# Mutating a minibinder against a Rhodobacterales monooxygenase family protein

The target was an antibiotic biosynthesis monooxygenase family protein from Rhodobacterales.

Target sequence: MTKAAEIVTFRLKPEATPDAFRAAMDTMQPFVDRHGGVISRTLSCDDTGLWTDHILWESLEAAQSLAAQFMEAPETQAARDLIDGPTVEMRHAMVHMQKG

Starting minibinder, 83 residues: QSELSRIINKLLNGPFFKSKEELIEFVKKLKKVVEKGKEEGSKEEFVKRLIEIIKEPGKLFNPFALKLLLENADEVIEELKSQ

Predicted complex (target, then binder):
């Protein structure tokens, strides 16, 4: 089936550190693994402090399903606590080409 | 400025809702999804109904916004009507 890209950008709360946030992202990994459907994931942060979580999904349905469950899963709580929620922007898009 | 206020302003100034009335109807729809999910007790049915609400491919959406709207739905509706 057609792969989907998920691109999420956000800032952290003032009290959060990159190390704490990376640890919180590791804590949600069992939920992500159990859900399934992730082909690849890249987490980055630019020099202004804007984080990008870029996920390649096996299908748009899988991406939407995790997104619908994210805010209730206990494993995501640590990350949710560090993210400045109003700054979050999430996009789903169908993949037209992938190389590498 | 509160997180709720920041989210409401972002939604009203963004491209997804044509008016505050459209946002009100969206929040009412979210309330119904939560109420139906509680009655049915099915996580799968709740997820399915939520996906139906947010189903445009490529649509920008903020799950933090969704949760805040759901948790504060009555306050959001009242605030929007008072504007």
């Amino acid at each position: 089936m057609t792969k989907a890209a998920e691109i999420v950008t956000f800032r952290l709360k003032p009290e959060a550190t990159p190390d704490a946030f990376r640890a919180a992202m590791d804590t949600m990994q069992p939920f992500v693994d159990r859900h399934g459907g992730v082909i690849s994931r890249t987490l980055s942060c630019d020099d202004t402090g804007l984080w990008t979580d870029h996920i390649l999904w096996e299908s748009l349905e899988a991406a939407q399903s995790l997104a619908a469950q994210f805010m209730e899963a206990p494993e995501t709580q640590a990350a949710r606590d560090l993210i400045d929620g109003p700054t979050v922007e999430m996009r789903h898009a169908m993949v037209h080409m992938q190389k590498g | 400025q509160s997180e709720l206020s920041r989210i409401i302003n972002k939604l009203l100034n963004g491209p997804f809702f044509k008016s505050k009335e459209e946002l009100i109807e969206f929040v009412k729809k979210l309330k119904k999804v939560v109420e139906k999910g509680k009655e049915e007790g099915s996580k799968e049915e709740f997820v399915k109904r939520l996906i139906e609400i947010i189903k445009e491919p490529g649509k920008l959406f903020n799950p933090f916004a969704l949760k805040l709207l759901l948790e504060n739905a009555d306050e959001v509706i009242e605030e929007l009507k008072s504007q």

Every structure and binding outcome here was predicted from modeled complexes, and none was measured.

## Helices 1 and 3 and the binder's loop

The first variant was R6I/I7L/L50F. In the binder's helix 1, R6 formed a salt bridge with target D84, and both R6 and I7 rested on target P86. In helix 3, L50 touched target A68.

The mutations were predicted to weaken binding sharply, so the starting design remained the current lead. No reliable pose emerged. Losing the salt bridge may have hurt, but its effect could not be separated from the others.

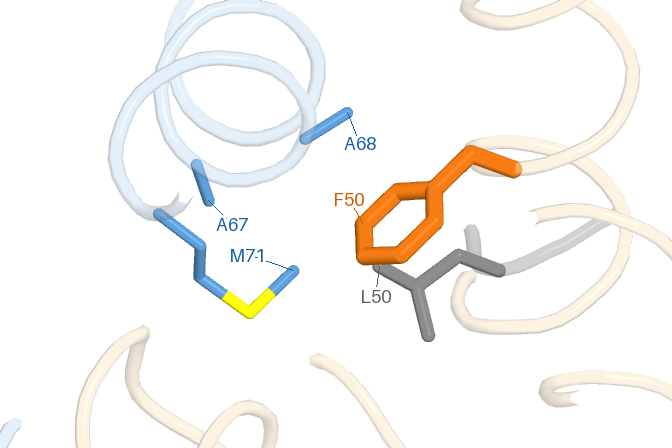
L50F near target A67, A68 and M71, with the old side chain gray, the new one orange and target residues blue. Here and below, any dashes link polar atoms that lie close in one sampled model; the text counts only contacts that most of the models share.

Next came E3A/F61N. Binder E3 lay against target P86, close to the negatively charged D84, while F61 in the binder's loop shared a backbone hydrogen bond with target M90.

By the model's reckoning, this was a stronger binder, and it became the current lead. A3 kept the P86 contact, and N61 leaned on M90 without the hydrogen bond. Binder I54 gained contact with target Q64 and A67, while I7 left P86. Relief of charge repulsion at D84 is a plausible reason, though F61N may have contributed.

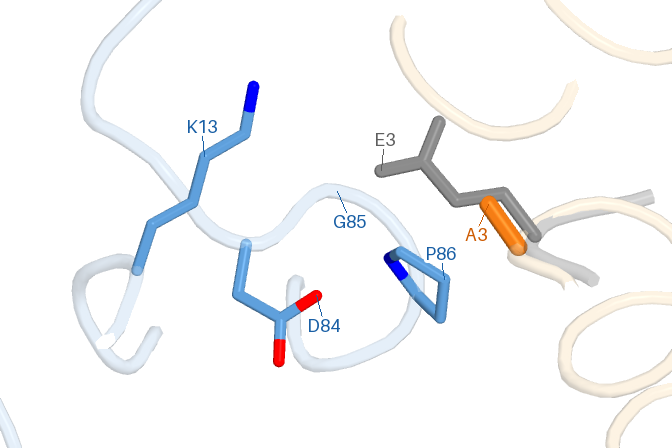
E3A beside target D84, G85 and P86.

S5E/V47F/I51L mostly concerned helix 3, where V47 touched target Q69 and I51 touched target S65 and A68. Binder S5 had no lasting partner on the target.

Predicted affinity improved, and these mutations joined E3A/F61N in the current lead. F47 reached target E72 as well as Q69, L51 settled against target Q64 and A68, and E5 stayed out of the interface. The larger ring and differently branched leucine probably fitted the target helix more closely.

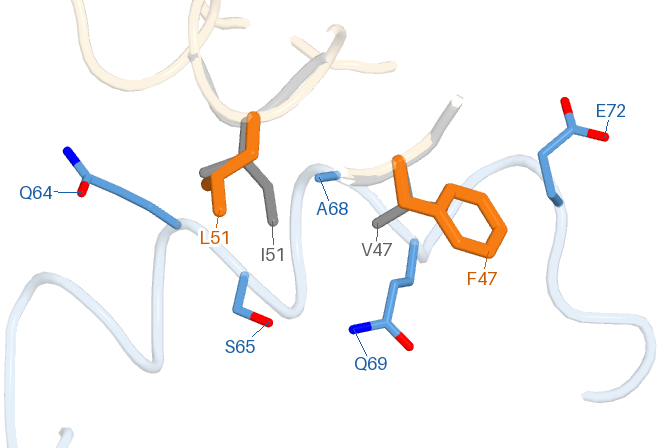
I51L and V47F along target Q64, S65, A68, Q69 and E72.

In A3E/R6K/L51M, the replaced residues were A3 on target P86, R6 on target D84 and P86, and L51 on target Q64 and A68.

The model's call was that binding went far down. E3 and K6 only grazed the target, and M51 kept just Q64. The D84 salt bridge disappeared, as did binder K10's bridge to target E89 and hydrogen bond to target V88. Restoring an acid while shortening its basic neighbor may have loosened helix 1.

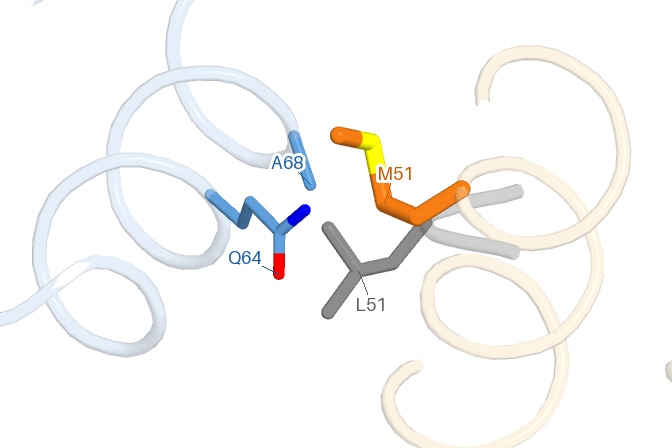
L51M near target Q64 and A68, with the old binder laid onto the new pose.

## The pocket around binder F64 and the helix beside it

A3M/F47S/F64L altered the contacts of A3 with target P86 and of F47 with target Q69 and E72. It also reached helix 4, where F64 nestled among target F70, M71, R80, I83 and V88.

The model said the interface was greatly weakened, and it could not place the binder with confidence. Giving up both aromatic rings probably sacrificed buried surface at separate sites.

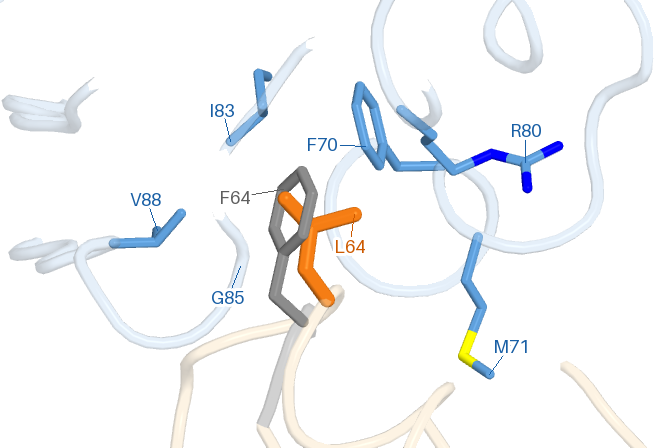
F64L among target F70, M71, R80, I83 and V88.

K55H/N61T/F64V put valine in that largely hydrophobic pocket. It also replaced K55, which touched target Q64, and N61, which touched target M90.

The predicted effect was strongly detrimental. H55 gained a hydrogen bond to Q64 and T61 a backbone bond to M90, but V64 touched only target G85. The new bonds apparently could not make up for a side chain too short to fill the pocket.

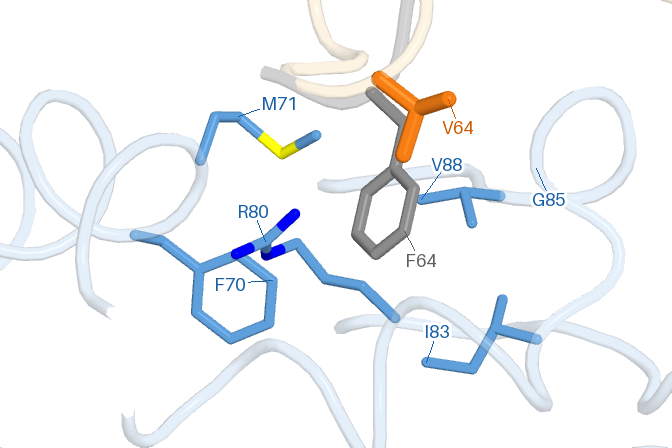
F64V with target F70, M71, I83, G85 and V88.

F47L/N62V/F64W enlarged the pocket residue and replaced the ring lying on target Q69 and E72. In the loop, N62 had rested on target V88 and hydrogen-bonded to its backbone.

Together they weakened predicted binding severely, leaving no trustworthy pose. Valine's side chain cannot hydrogen-bond, and tryptophan may have crowded the pocket, but neither explanation was tested alone.

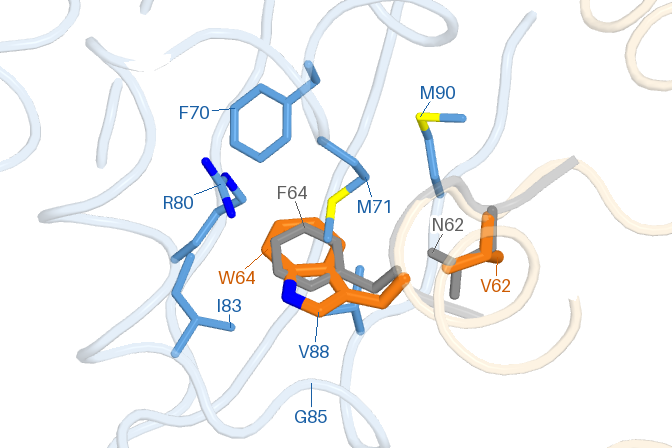
F64W and N62V near target F70, M71, I83, V88 and M90.

A3E/F47M changed only the alanine on target P86 and the phenylalanine on target Q69 and E72.

The model rated it a much weaker binder than the current lead. E3 again sat near the like charge of target D84. M47 touched target A68 and E72, and binder I54 lost target Q64 and A67. This fitted the idea of repulsion at position 3, although poorer helix 3 packing could also account for it.

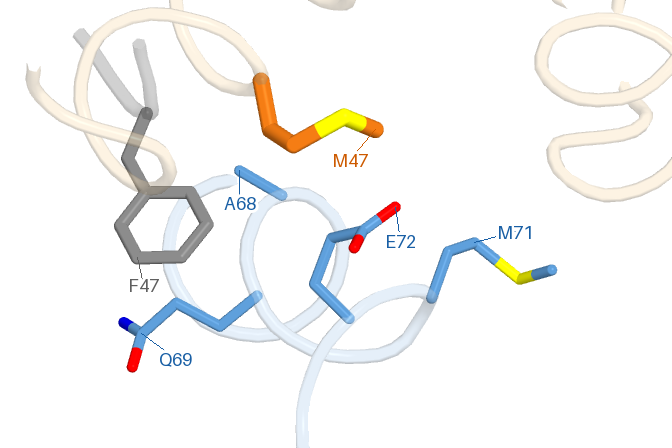
F47M beside target A68, Q69, M71 and E72.

F47I/L51I/F64T placed beta-branched residues where F47 had met target Q69 and E72, L51 had met target Q64 and A68, and F64 had filled the pocket.

Computed affinity declined steeply, and the binding geometry was uncertain. Small, polar threonine seems a poor substitute for a buried ring, though the isoleucines may share the blame.

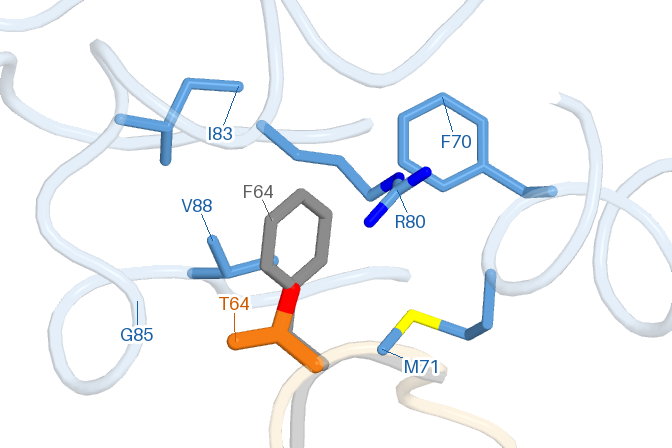
F64T amid target F70, M71, R80, I83 and V88.

F47M/L50Q/F64K replaced the same phenylalanines, along with the leucine on target A68.

The call was for binding to drop a long way, with no dependable pose. Burying a charge is costly, and a lysine in the pocket would also lie near target R80, which may have added repulsion.

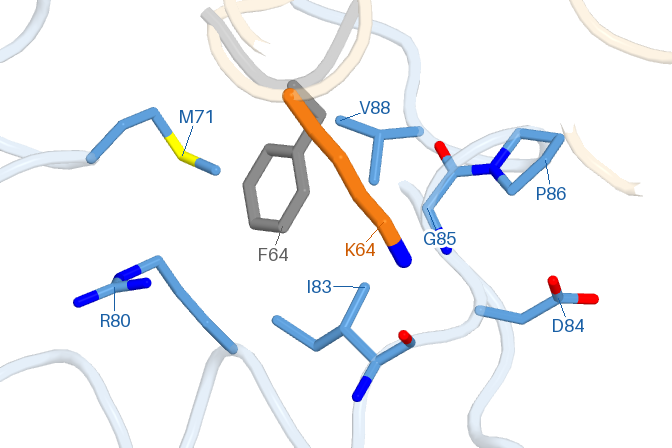
F64K near target M71, R80, I83 and D84, with the variant laid onto the earlier design's pose.

## Salt bridges and the target helix around A68

R6E/F47Q/L50I reversed the charge paired with target D84. It also changed F47, on target Q69 and E72, and L50, on target A68.

According to the model, the interface became far weaker. E6 still touched target P86 but made no salt bridge, Q47 merely brushed the target helix, and I50 kept A68. The lost charge pair and thinner packing at position 47 were the likeliest causes.

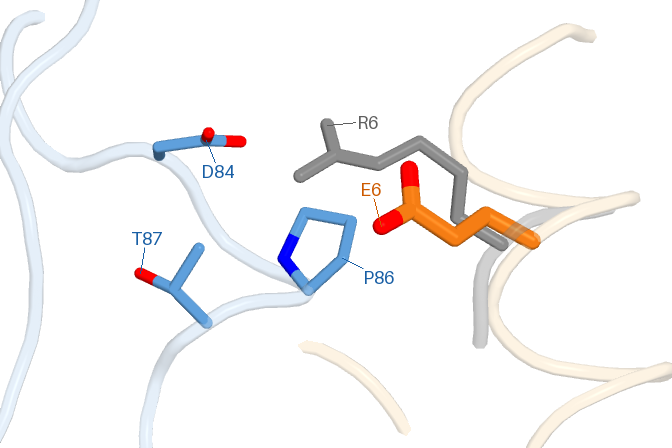
R6E next to target D84, P86 and T87.

K10I/L51Y/K67V replaced L51, on target Q64 and A68, and a pair of lysines. K10 had bridged to target E89 and hydrogen-bonded to the target backbone at P86 and V88. K67 had bridged to target E72 and lain against M71.

The modeled effect was very unfavorable. I10 and V67 retained only packing, against P86 and M71 respectively. Y51 found a hydrogen bond to target H92, but binder L50 and I54 lost contacts. The lysines' charged tips probably supplied something hydrophobic side chains could not.

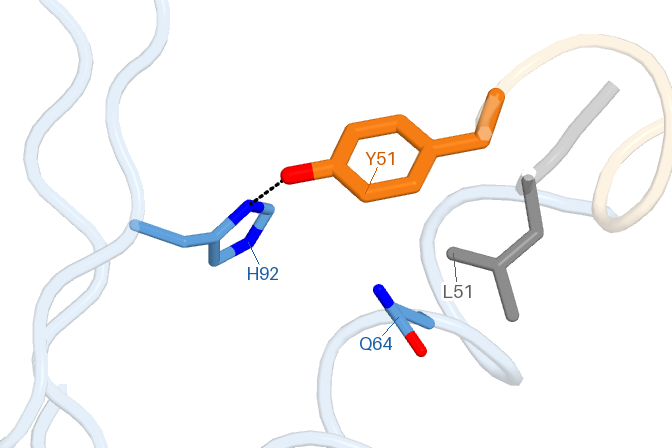
L51Y with target Q64 and H92, the old binder superimposed on the new pose.

F47S/L50D/I54A ran along one face of helix 3. On the target, F47 had covered Q69 and E72, L50 had touched A68, and I54 had spanned Q64, A67 and A68.

These mutations greatly weakened predicted binding. None of the new side chains held a consistent contact, and binder K55 lost target Q64 too. Small or polar residues apparently left this face with little to grip.

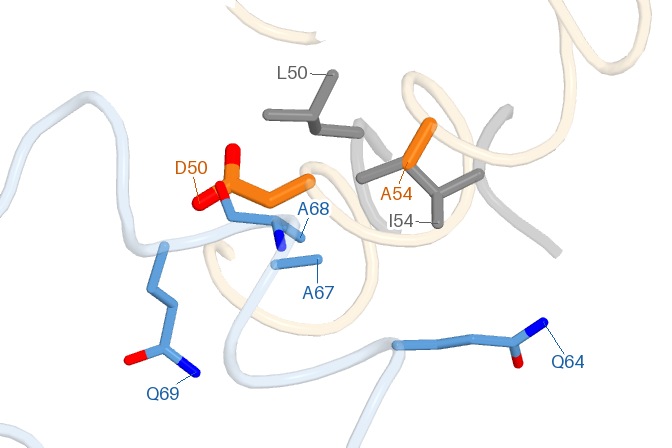
I54A and L50D opposite target Q64, A67, A68 and Q69.

## Side-chain shape on helices 3 and 4

A3Q/L51V/F64Y added a hydroxyl to the pocket ring, while changing A3 on target P86 and L51 on target Q64 and A68.

By the model's estimate, it bound far more weakly than the current lead. Q3 kept P86, Y64 kept the pocket contacts and added target G85, and V51 lost A68. The contacts do not readily explain so large a drop, though burying the hydroxyl may have carried a cost.

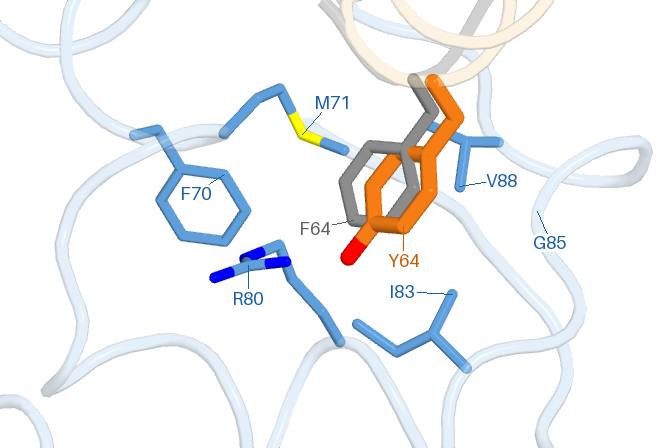
F64Y surrounded by target F70, M71, R80, I83, G85 and V88.

L51I/I54L simply exchanged isomers. Both old residues touched target Q64 and A68, and I54 also reached target A67.

Predicted affinity fell sharply. I51 added target S65, L54 lost Q64, and binder K10 lost its hydrogen bond to target V88, although the binder's loop gained others. Since size and hydrophobicity hardly changed, the position of each side chain's branch probably mattered.

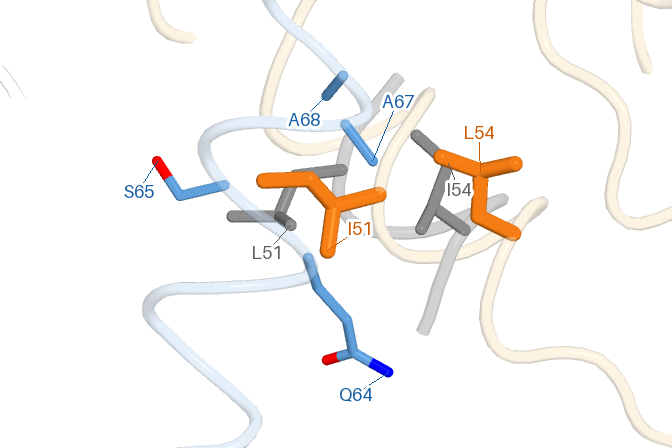
L51I and I54L against target Q64, S65, A67 and A68.

A3Y/F64D/K67Q replaced the alanine on target P86, the ring in the pocket, and the lysine contacting target M71 and E72.

The prediction put binding far down and offered no convincing pose. Aspartate among hydrophobic residues would likely be costly even with target R80 nearby, and neutral glutamine cannot form a salt bridge.

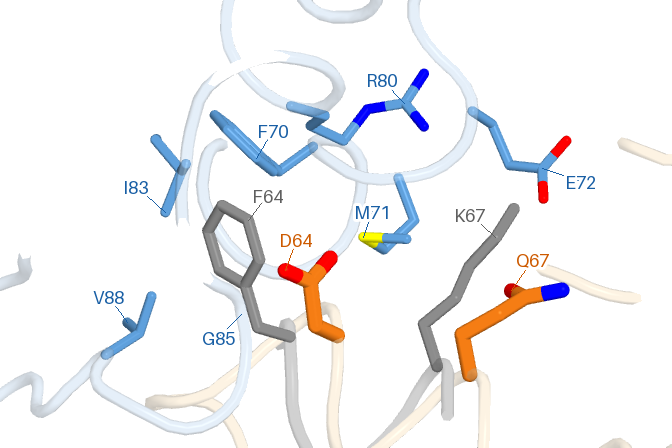
F64D and K67Q near target F70, M71, E72, R80 and I83.

In G37E/L50W/L70A, only L50 had a regular partner, target A68. Binder G37 in helix 2 and L70 in helix 4 had none.

The model said the interface was strengthened, and all three mutations entered the current lead. W50 lay on A68, while E37 and A70 remained without steady contacts. A broad indole may cover the small alanine better, but the partners were unchanged, and the other mutations could have helped through the binder's own fold.

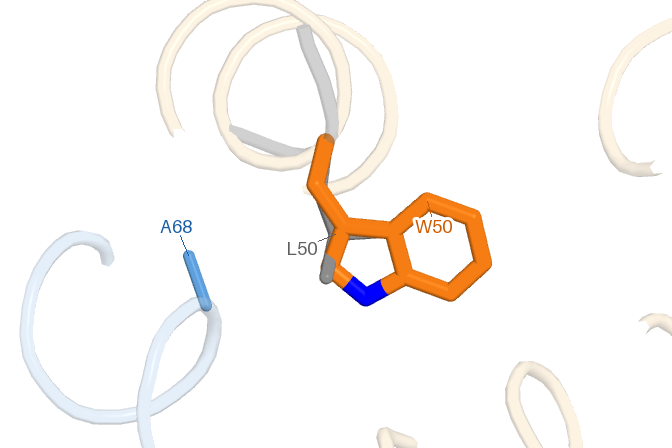
L50W over target A68.

## Contacts along target V88 to M90

K10A/N62Y replaced residues that both hydrogen-bonded to the backbone of target V88. K10 also bonded to target P86 and paired with target E89.

The computed effect was heavily detrimental, and no pose was reliable. Alanine cannot make lysine's polar contacts, and tyrosine was probably too long to stand in for asparagine.

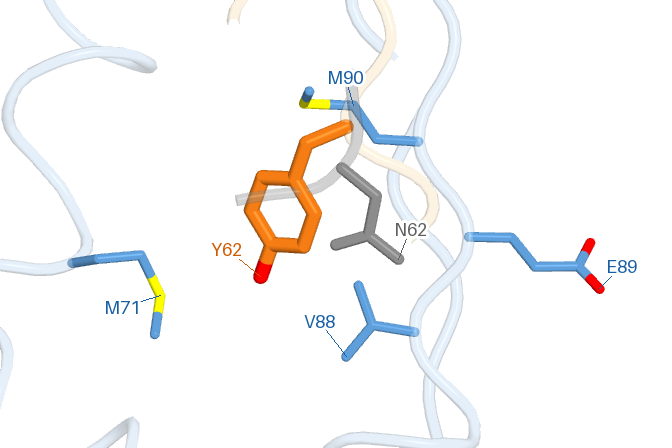
N62Y near target M71, V88, E89 and M90.

F47R/P63I changed the ring on target Q69 and E72 and the helix 4 proline that fitted against target A67, M71 and M90.

The pair weakened predicted binding, so the current lead stood. R47 touched only Q69 and formed no salt bridge with E72. I63 met target F70 and M71 but lost A67 and M90. Either loss of packing could have been responsible.

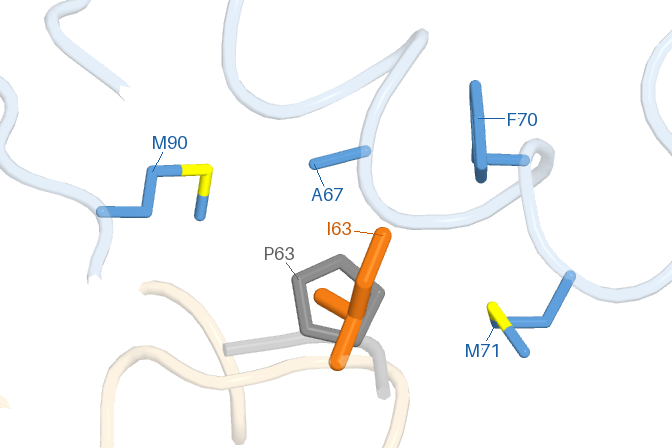
P63I among target A67, F70, M71 and M90.

## The whole interface

The best design carried E3A/S5E/G37E/V47F/L50W/I51L/F61N/L70A. It was predicted to bind far better than the starting design, with a confidently modeled interface.

Final sequence: QSALERIINKLLNGPFFKSKEELIEFVKKLKKVVEKEKEEGSKEEFFKRWLEIIKEPGKLNNPFALKLLAENADEVIEELKSQ

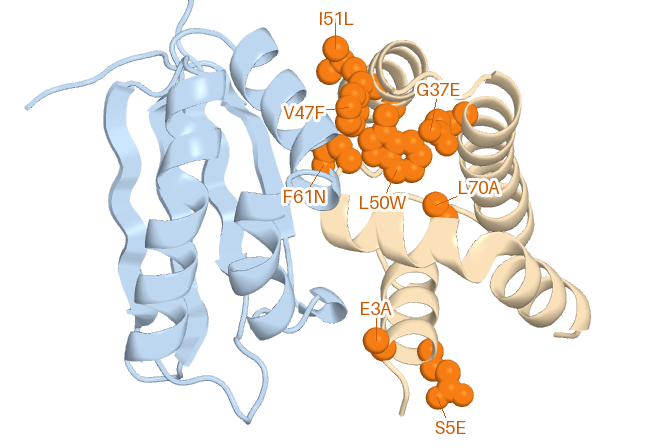
The final complex, with the target pale blue, the binder pale orange and side chains that differ from the start as orange spheres.

Because mutations always came in groups, preferences at single positions remain inferences. The predictions favored phenylalanine at binder position 64, in the pocket lined by target F70, M71, R80, I83 and V88. Every variant with a smaller, larger or charged residue there fared much worse. Nearby, they favored keeping binder P63 for packing, N62 for its bond to the target backbone, and K67 for its bridge to target E72.

On helix 1, the predictions favored complementary charge: binder R6 and K10 facing target D84 and E89, with a small, neutral alanine at position 3. On helix 3, they favored aromatic F47 and W50 alongside L51 and I54, covering the target helix from Q64 to E72.

The changes they argued against were acids near target D84, hydrophobic replacements for the salt-bridging residues, and small or polar side chains on the packing face of helix 3, where even exchanging leucine and isoleucine was predicted to be costly.